# Mutations in a minibinder against a DUF6483 family protein

The target is a DUF6483 family protein from Thermocaproicibacter melissae.

Target sequence: MFYENDWVMRQINMLVQFAARVIFHKDTVEYDIEDESNLTDTDDLYLKIQKLLQEGKICEAEDLLFENRSDTEAYLTLALDFYQKLSKMSDEELEQHNFSRQEIYDGLKEVLFRFKGMPELPVEL

Starting binder: NLKEKAFSFIRILLKILLKLQAKYIKEAAESGKSEEEVLKRLKDQWAFFEKIKKEIIEEYKRREAAQ

Modelled complex:
């Protein structure tokens, strides 16, 4: 049981690291609002998601993230930041809000799989 | 078993890498990037994938040895 959670946590961290290096050429990813006087659509989404997270509404925040999915690097940065922040929560905090480490992994995997979707290669899960 | 979980994860990373490389090649062609620049990026991405793949394999073997 404990080693299985540890395994999922390593997969989450490896997936974030993989995306950061392959897509962004960076070691880490963090979403930042660059100009608070001129918010982008992704900045607005970020603020809504942060409010939902502060209210403990993790499932609703994830739903909003997917409802507003985009092929932009700004959106992908937001999505990576979102799952990275969830991964730092305790197991107790996640469970209290009806979420789990497996759901973090599954959601992160889905975001990356959908990013700039590819009908041009025969890729299967 | 841990081996199957590790290789399933490796396949997921590979699928993501291949999708990203296909999109990069198309976008690079449209923006007129040089063949040298394109090949360097593809090679760097593969090198990083191989590094992560090695770490995944070492991790499952470590956990099997600890059972």
């Amino acid at each position: 049981m404990f080693y299985e959670n540890d395994w999922v946590m390593r997969q989450i961290n490896m997936l974030v690291q993989f995306a950061a290096r392959v897509i962004f050429h960076k070691d880490t990813v963090e979403y930042d609002i660059e100009d608070e006087s001129n918010l982008t659509d992704t900045d607005d989404l970020y603020l809504k998601i942060q409010k939902l997270l502060q209210e403990g509404k993790i499932c609703e925040a994830e739903d909003l993230l997917f409802e507003n999915r985009s092929d932009t690097e700004a959106y992908l940065t937001l999505a990576l930041d979102f799952y990275q922040k969830l991964s730092k929560m305790s197991d107790e905090e996640l469970e209290q809000h009806n979420f789990s480490r497996q759901e973090i992994y599954d959601g992160l995997k889905e975001v990356l799989f959908r990013f700039k979707g590819m009908p041009e290669l025969p890729v299967e899960l | 078993n841990l081996k199957e979980k590790a290789f399933s994860f490796i396949r997921i990373l590979l699928k993501i890498l291949l999708k990203l490389q296909a999109k990069y090649i198309k976008e690079a062609a449209e923006s007129g990037k040089s063949e040298e620049e394109v090949l360097k990026r593809l090679k760097d991405q593969w090198a990083f994938f191989e590094k992560i793949k090695k770490e995944i394999i070492e991790e499952y073997k470590r956990r099997e040895a600890a059972q």

All structures and outcomes here are computational predictions, untested by experiment.

## Helix 1 and the target's C-terminal loop

Carrying I16V+K19F, the binder is predicted to be much weaker than the incumbent, the best design so far and here the starting one. V16 keeps target F18 and picks up M118, but no longer reaches L112. F19 lies against target M118 and P119, yet its ring cannot replace the lysine's hydrogen bond to the F113 backbone. Either loss could matter, and neither mutation is kept.

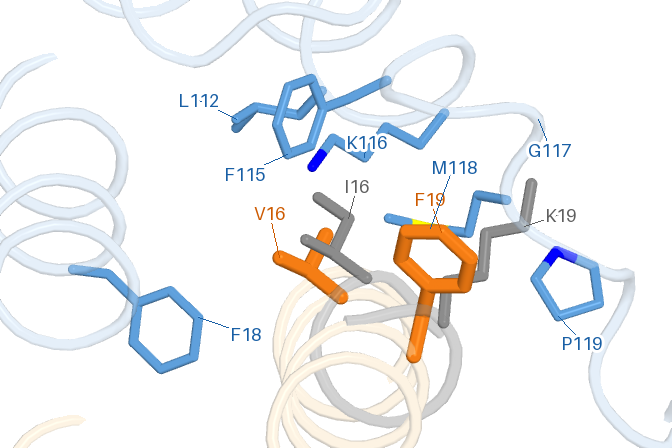
K19F and I16V near target F18, L112, M118 and P119, with old side chains gray, new ones orange and target residues blue. Here and below, any dashes link polar atoms that lie close in one sampled model; the text counts only contacts that most of the models share.

When introduced together, F9Y+L18E are expected to impair binding severely, and no reliable pose emerges. In the incumbent, F9 sits against target Q11, M14 and Y105, while binder L18 makes no lasting contact. A hydroxyl may fit poorly at position 9, but the new charge at 18 cannot be excluded as the cause.

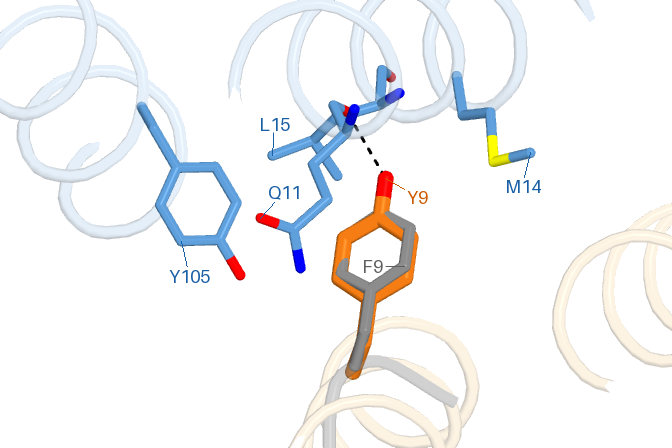
F9Y beside target Q11, M14, L15 and Y105.

The E27S+E55S form is modelled to grip the target far less tightly. S27 gives up a salt bridge to target K116, while position 55 only grazes target M14 before and after. The contacts explain little of so large a drop, although serine's low helix propensity may contribute.

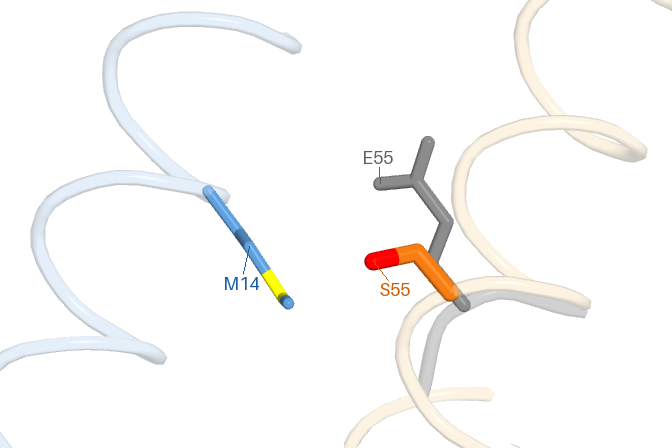
E55S near target M14.

K15I+K23R against the incumbent is predicted to be stronger. I15 meets target L125 as the lysine did, now with a wholly nonpolar side chain suited to leucine. Position 23 moves from target M118 to K116, where the arginine hydrogen-bonds to the backbone. Either could supply the gain, and both pass into the new incumbent.

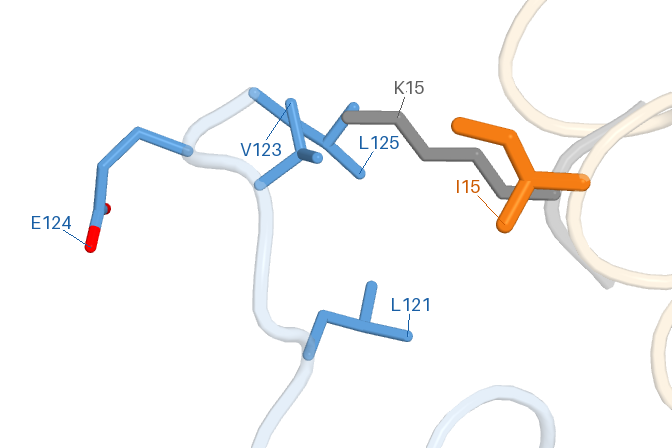
K15I beside target L121, V123, E124 and L125.

With K19R+I52N, the binder is probably far weaker, and it has no dependable pose. The incumbent's K19 donates hydrogen bonds to the backbone of target L112, F113 and F115, while I52 on helix 2 just brushes target Q17. Arginine can also donate such bonds, whereas asparagine is polar and favors helices poorly. That casts more suspicion on I52N, without isolating it.

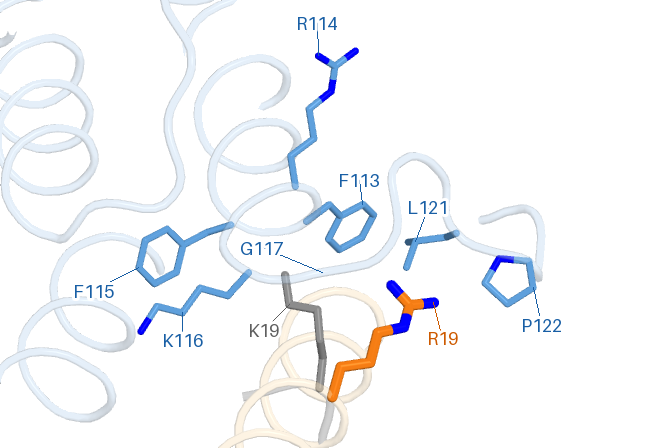
K19R, laid onto the earlier design's pose, near target F113, F115, K116 and G117.

## The hydrophobic face around target F18

Introducing I16L+I56T improves predicted binding. L16 retains the isoleucine's contacts with target F18, L112 and F113, while position 56 shifts from target M14 to W7. Nearby, binder L20 trades target F115 for V22, and I52 reaches target F18. The benefit may lie in this repacking rather than in either side chain alone. Both mutations are carried forward.

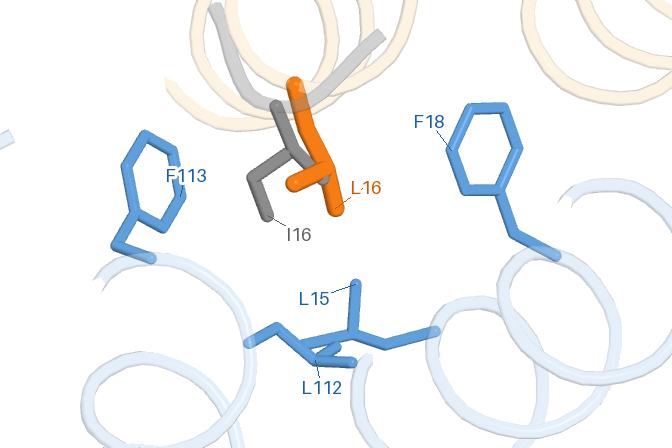
I16L among target L15, F18, L112 and F113.

The L13Y+I52T form is expected to hold the target much less tightly. Y13 still touches target F18, but brings extra bulk and a hydroxyl to a nonpolar site. T52 keeps target M14 and loses F18. Both changes plausibly degrade the packing around that ring, and the incumbent stands.

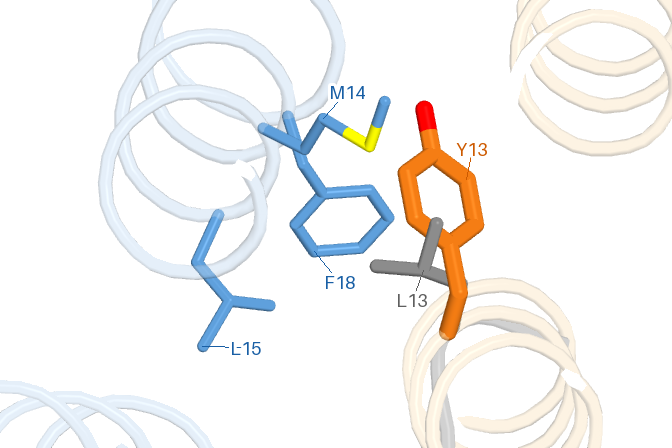
L13Y beside target M14, L15 and F18.

Compared with the incumbent, L2I+F9L is computed to be weaker. Position 2 rests on target W7 with either side chain. L9 retains target Q11 and M14 but falls short of Y105, and binder R63 loses its salt bridge to target D6. The phenylalanine ring may be needed to span this site.

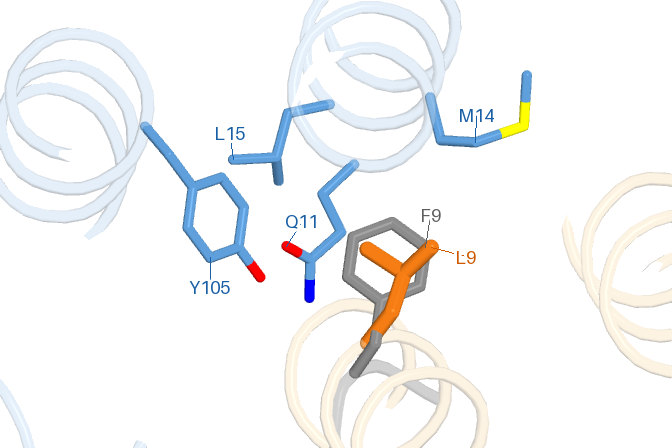
F9L among target Q11, M14, L15 and Y105.

## The far end of helix 1

Carrying K19R+L20A, the binder is probably stronger than the incumbent. Where K19 bonded to the backbone of target F113, R19 bonds to that of L112, F115, M118 and P119 and lies against M118 and L121. The branched guanidinium group suits a loop that offers several carbonyls. A20 keeps target V22 and leaves I23, which binder L16 now reaches along with target A19, so the smaller residue may let the helix settle closer.

This pair joins the incumbent. Arginine is evidently acceptable at 19 in this setting, which points further toward I52N in the earlier failure.

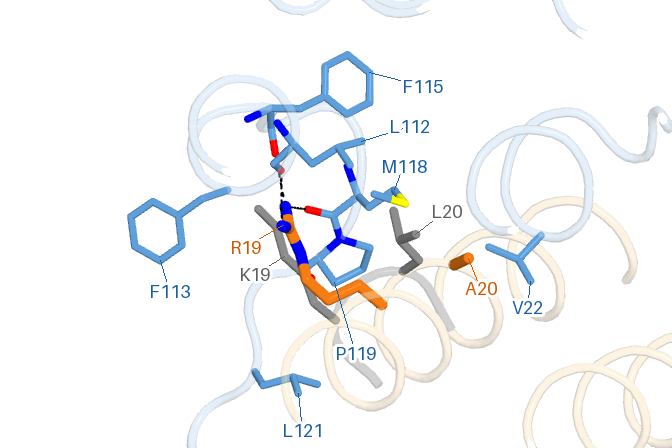
K19R and L20A with target V22, L112, F115, M118, P119 and L121.

Adding A22L+E59W is predicted to impair binding sharply, and the binder adopts a different pose. A22 lay against target P119, whereas L22 sits among target I12, Y105, L108 and K109. E59 lay along target W7 and R10, but W59 has no stable partner. Either bulky replacement may be incompatible with the original arrangement.

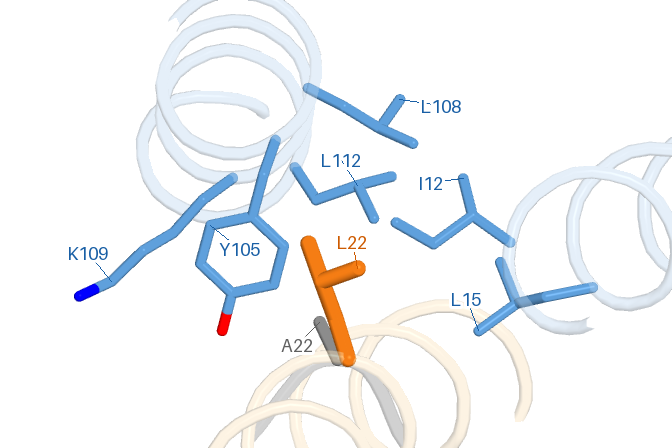
A22L, with the old binder laid onto the new pose, near target I12, Y105, L108 and K109.

The A20G+Y24R form is modelled to grip less tightly. The tyrosine only skimmed target H25, while R24 hydrogen-bonds to it and to the backbone of target I23. However, G20 hardly reaches target V22, and binder L16 loses target I23. Removing the alanine's methyl group, with glycine's added flexibility, may cost more than the new bonds return.

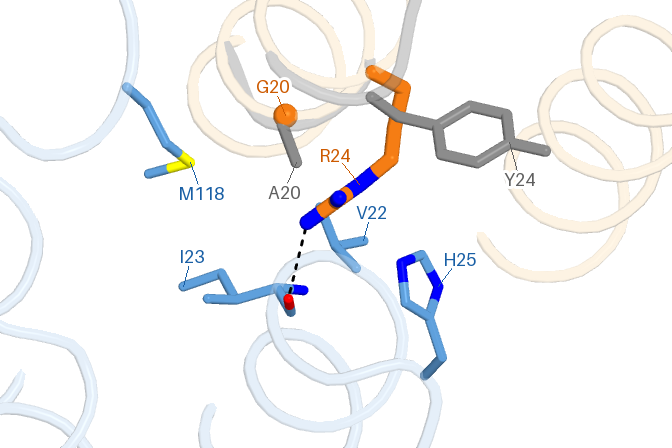
Y24R and A20G near target V22, I23, H25 and M118.

## The target W7 patch and the middle of helix 1

K5M+A6F against the incumbent is predicted to be about equivalent. K5 is marginal to target W7 and Q11, and M5 makes no persistent contact. F6 covers target W7 as alanine did, while binder L2 loses that contact. The larger ring seems to exchange one interaction for another, and the pair is not adopted.

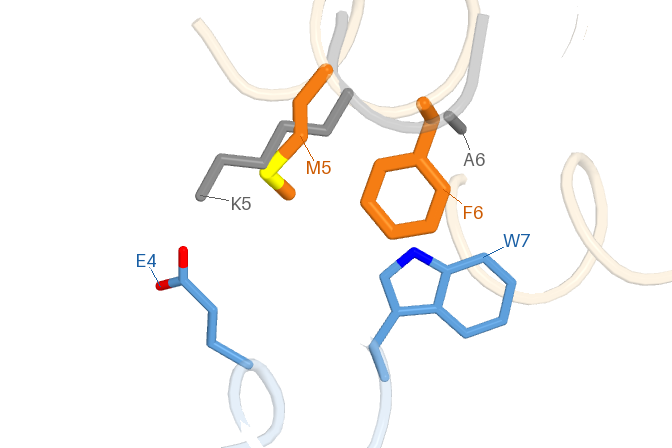
A6F and K5M near target E4 and W7.

With R11K+L16I, the binder is probably no different in strength, so the incumbent stays. K11 rests on target L125 as arginine did. I16 retains target F18, I23 and L112, losing only A19. Both isomers appear acceptable at 16, which cautions against crediting leucine alone for the earlier gain.

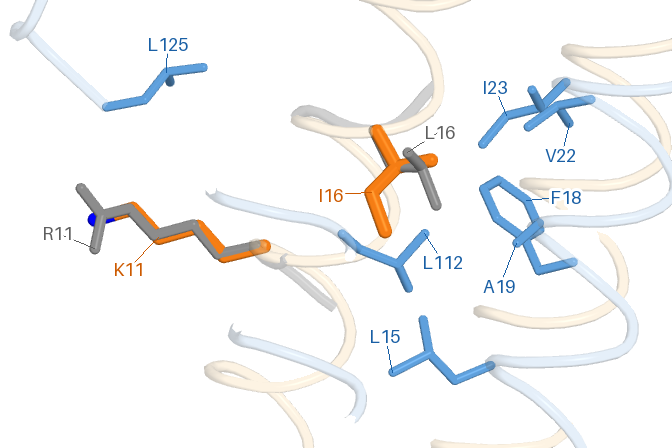
L16I and R11K with target F18, A19, I23, L112 and L125.

When introduced into this binder, L18P+R19L weakens predicted binding. P18 loses the leucine's contact with target L121, and proline tends to distort a helix. L19 lies against target M118 and P119, but its side chain cannot hydrogen-bond to the loop. Binder L16 also slips off target F18, A19 and I23. The result fits a need for a donor at 19, though the proline confounds it.

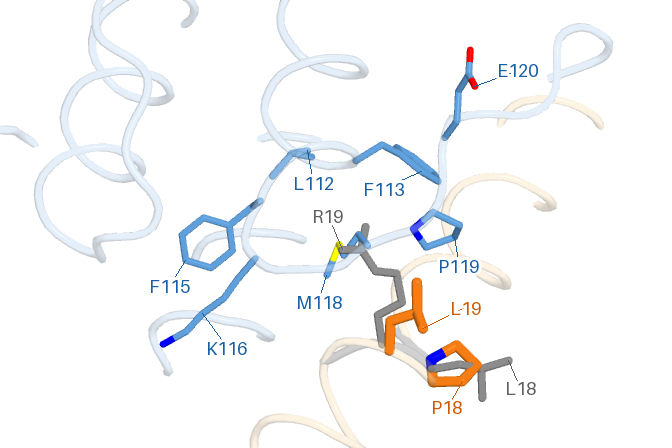
R19L and L18P beside target L112, F115, M118 and P119.

## Helix 2 and the flanks of target F18

The R11S+F49E form is expected to hold the target less firmly. S11 no longer reaches target L125. F49 packed against target F18, which E49 scarcely touches, so a carboxylate now stands where a ring helped cover the hydrophobic face. Either loss of nonpolar contact could account for the decline.

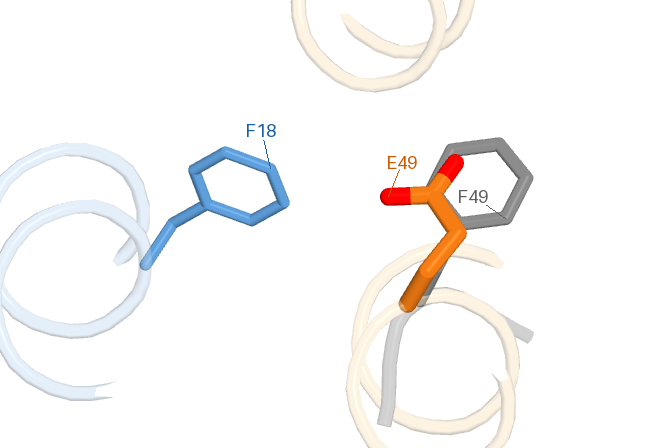
F49E beside target F18.

Relative to the incumbent, Q45F+I52Q is computed to be roughly equivalent. F45 gives up a hydrogen bond to the backbone of target V22 but packs against V22 and H25. Q52 stays on target M14, bonds to its backbone and reaches F18. Gains and losses may cancel, and the pair is not kept. Position 52 can thus accept a polar residue, perhaps because glutamine is longer and more helix-friendly than asparagine or threonine.

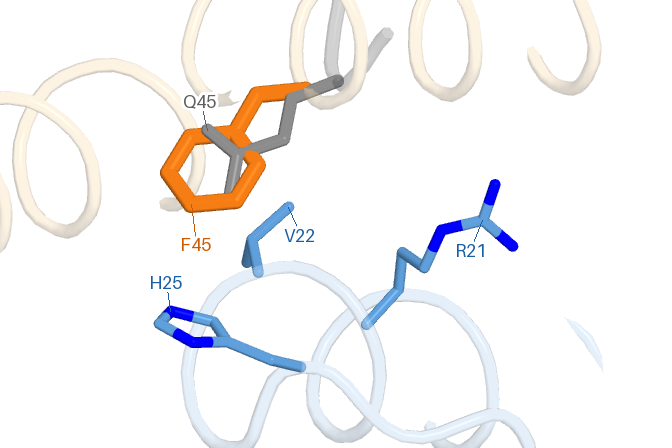
Q45F near target R21, V22 and H25.

Carrying F9H+F48W, the binder is probably far weaker. H9 hydrogen-bonds to target Y105 and keeps Q11, but loses the nonpolar M14 and L15. W48 retains target F18 and R21 while losing Q17. The drop echoes the other variants that replace F9, although the tryptophan's bulk may share responsibility.

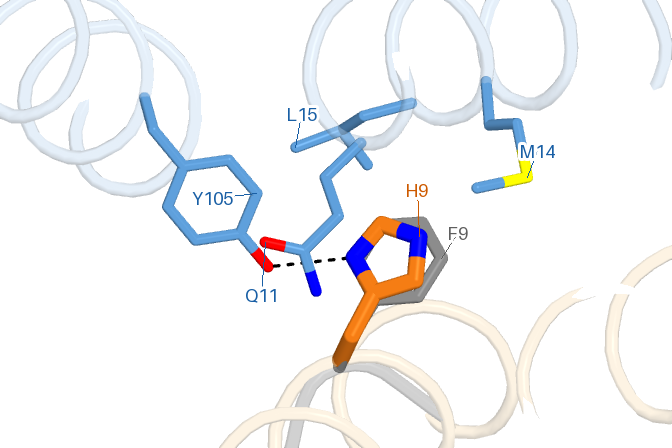
F9H among target Q11, M14, L15 and Y105.

Introducing L13E+E55R is expected to impair binding severely, leaving no credible pose. L13 packs against target F18, where a glutamate would probably be partly buried without a counter-charge. E55 only skirts target R10 and M14, but arginine there would put a positive charge near R10. Both are plausible liabilities.

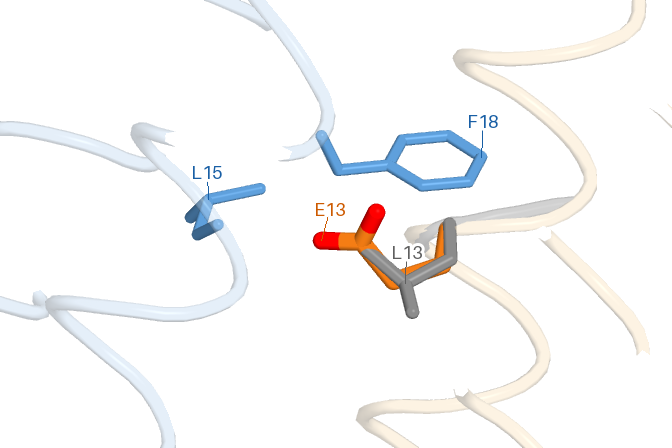
L13E, laid onto the earlier design's pose, near target L15 and F18.

The I12F+F48S form is modelled to grip about as tightly as the incumbent. F12 adds target L15 and L112 to the isoleucine's contact with K109. S48 keeps target F18 but gives up Q17 and R21. Better filling at 12 may offset thinner packing at 48, or neither may matter much. The incumbent is retained.

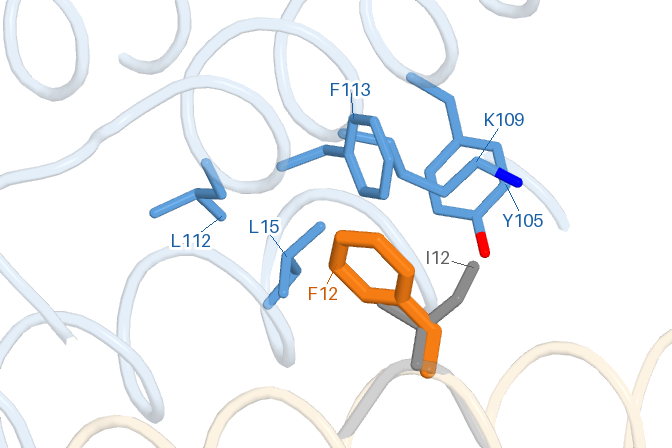
I12F among target L15, Y105, K109, L112 and F113.

## What the target asks of a binder

The best design carries K15I+I16L+K19R+L20A+K23R+I56T. It is predicted to bind far better than the starting binder, with a confidently modelled interface.

Final binder: NLKEKAFSFIRILLILLLRAQARYIKEAAESGKSEEEVLKRLKDQWAFFEKIKKETIEEYKRREAAQ

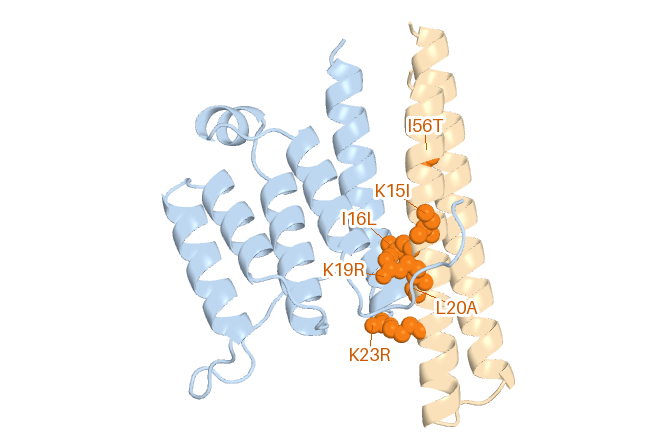
The whole final complex, with the target pale blue, the binder pale orange and the side chains that differ from the start as orange spheres.

The predictions favor a nonpolar surface around target F18, supplied by binder L13, L16, L17, F48 and F49. Leucine or isoleucine serves at 16. Phenylalanine is favored at 9, between target Q11, M14, L15 and Y105, since every variant replacing it fares worse. Binder L2, A6, E59, Y60 and R63 cover target W7, while R41 and Q45 hydrogen-bond to target H25 and the V22 backbone, respectively.

Along the target's C-terminal loop, the predictions favor a long hydrogen-bond donor at binder position 19, with arginine in the best design, and nonpolar side chains at 15 and 18 against target L121 and L125. Alanine suits 20, and the best design keeps it at 22. Binder R23 ends up forming a salt bridge with target E73 and a hydrogen bond to the target I23 backbone.

The predictions disfavor acidic residues at binder positions 13 and 49, tyrosine at 13, valine at 16, purely nonpolar side chains at 19, short polar ones at 52, glycine or proline within helix 1, and added bulk at 22 and 59. Serines at 27 and 55 also fare poorly together. Because every variant changes two residues, each single-position preference remains an inference.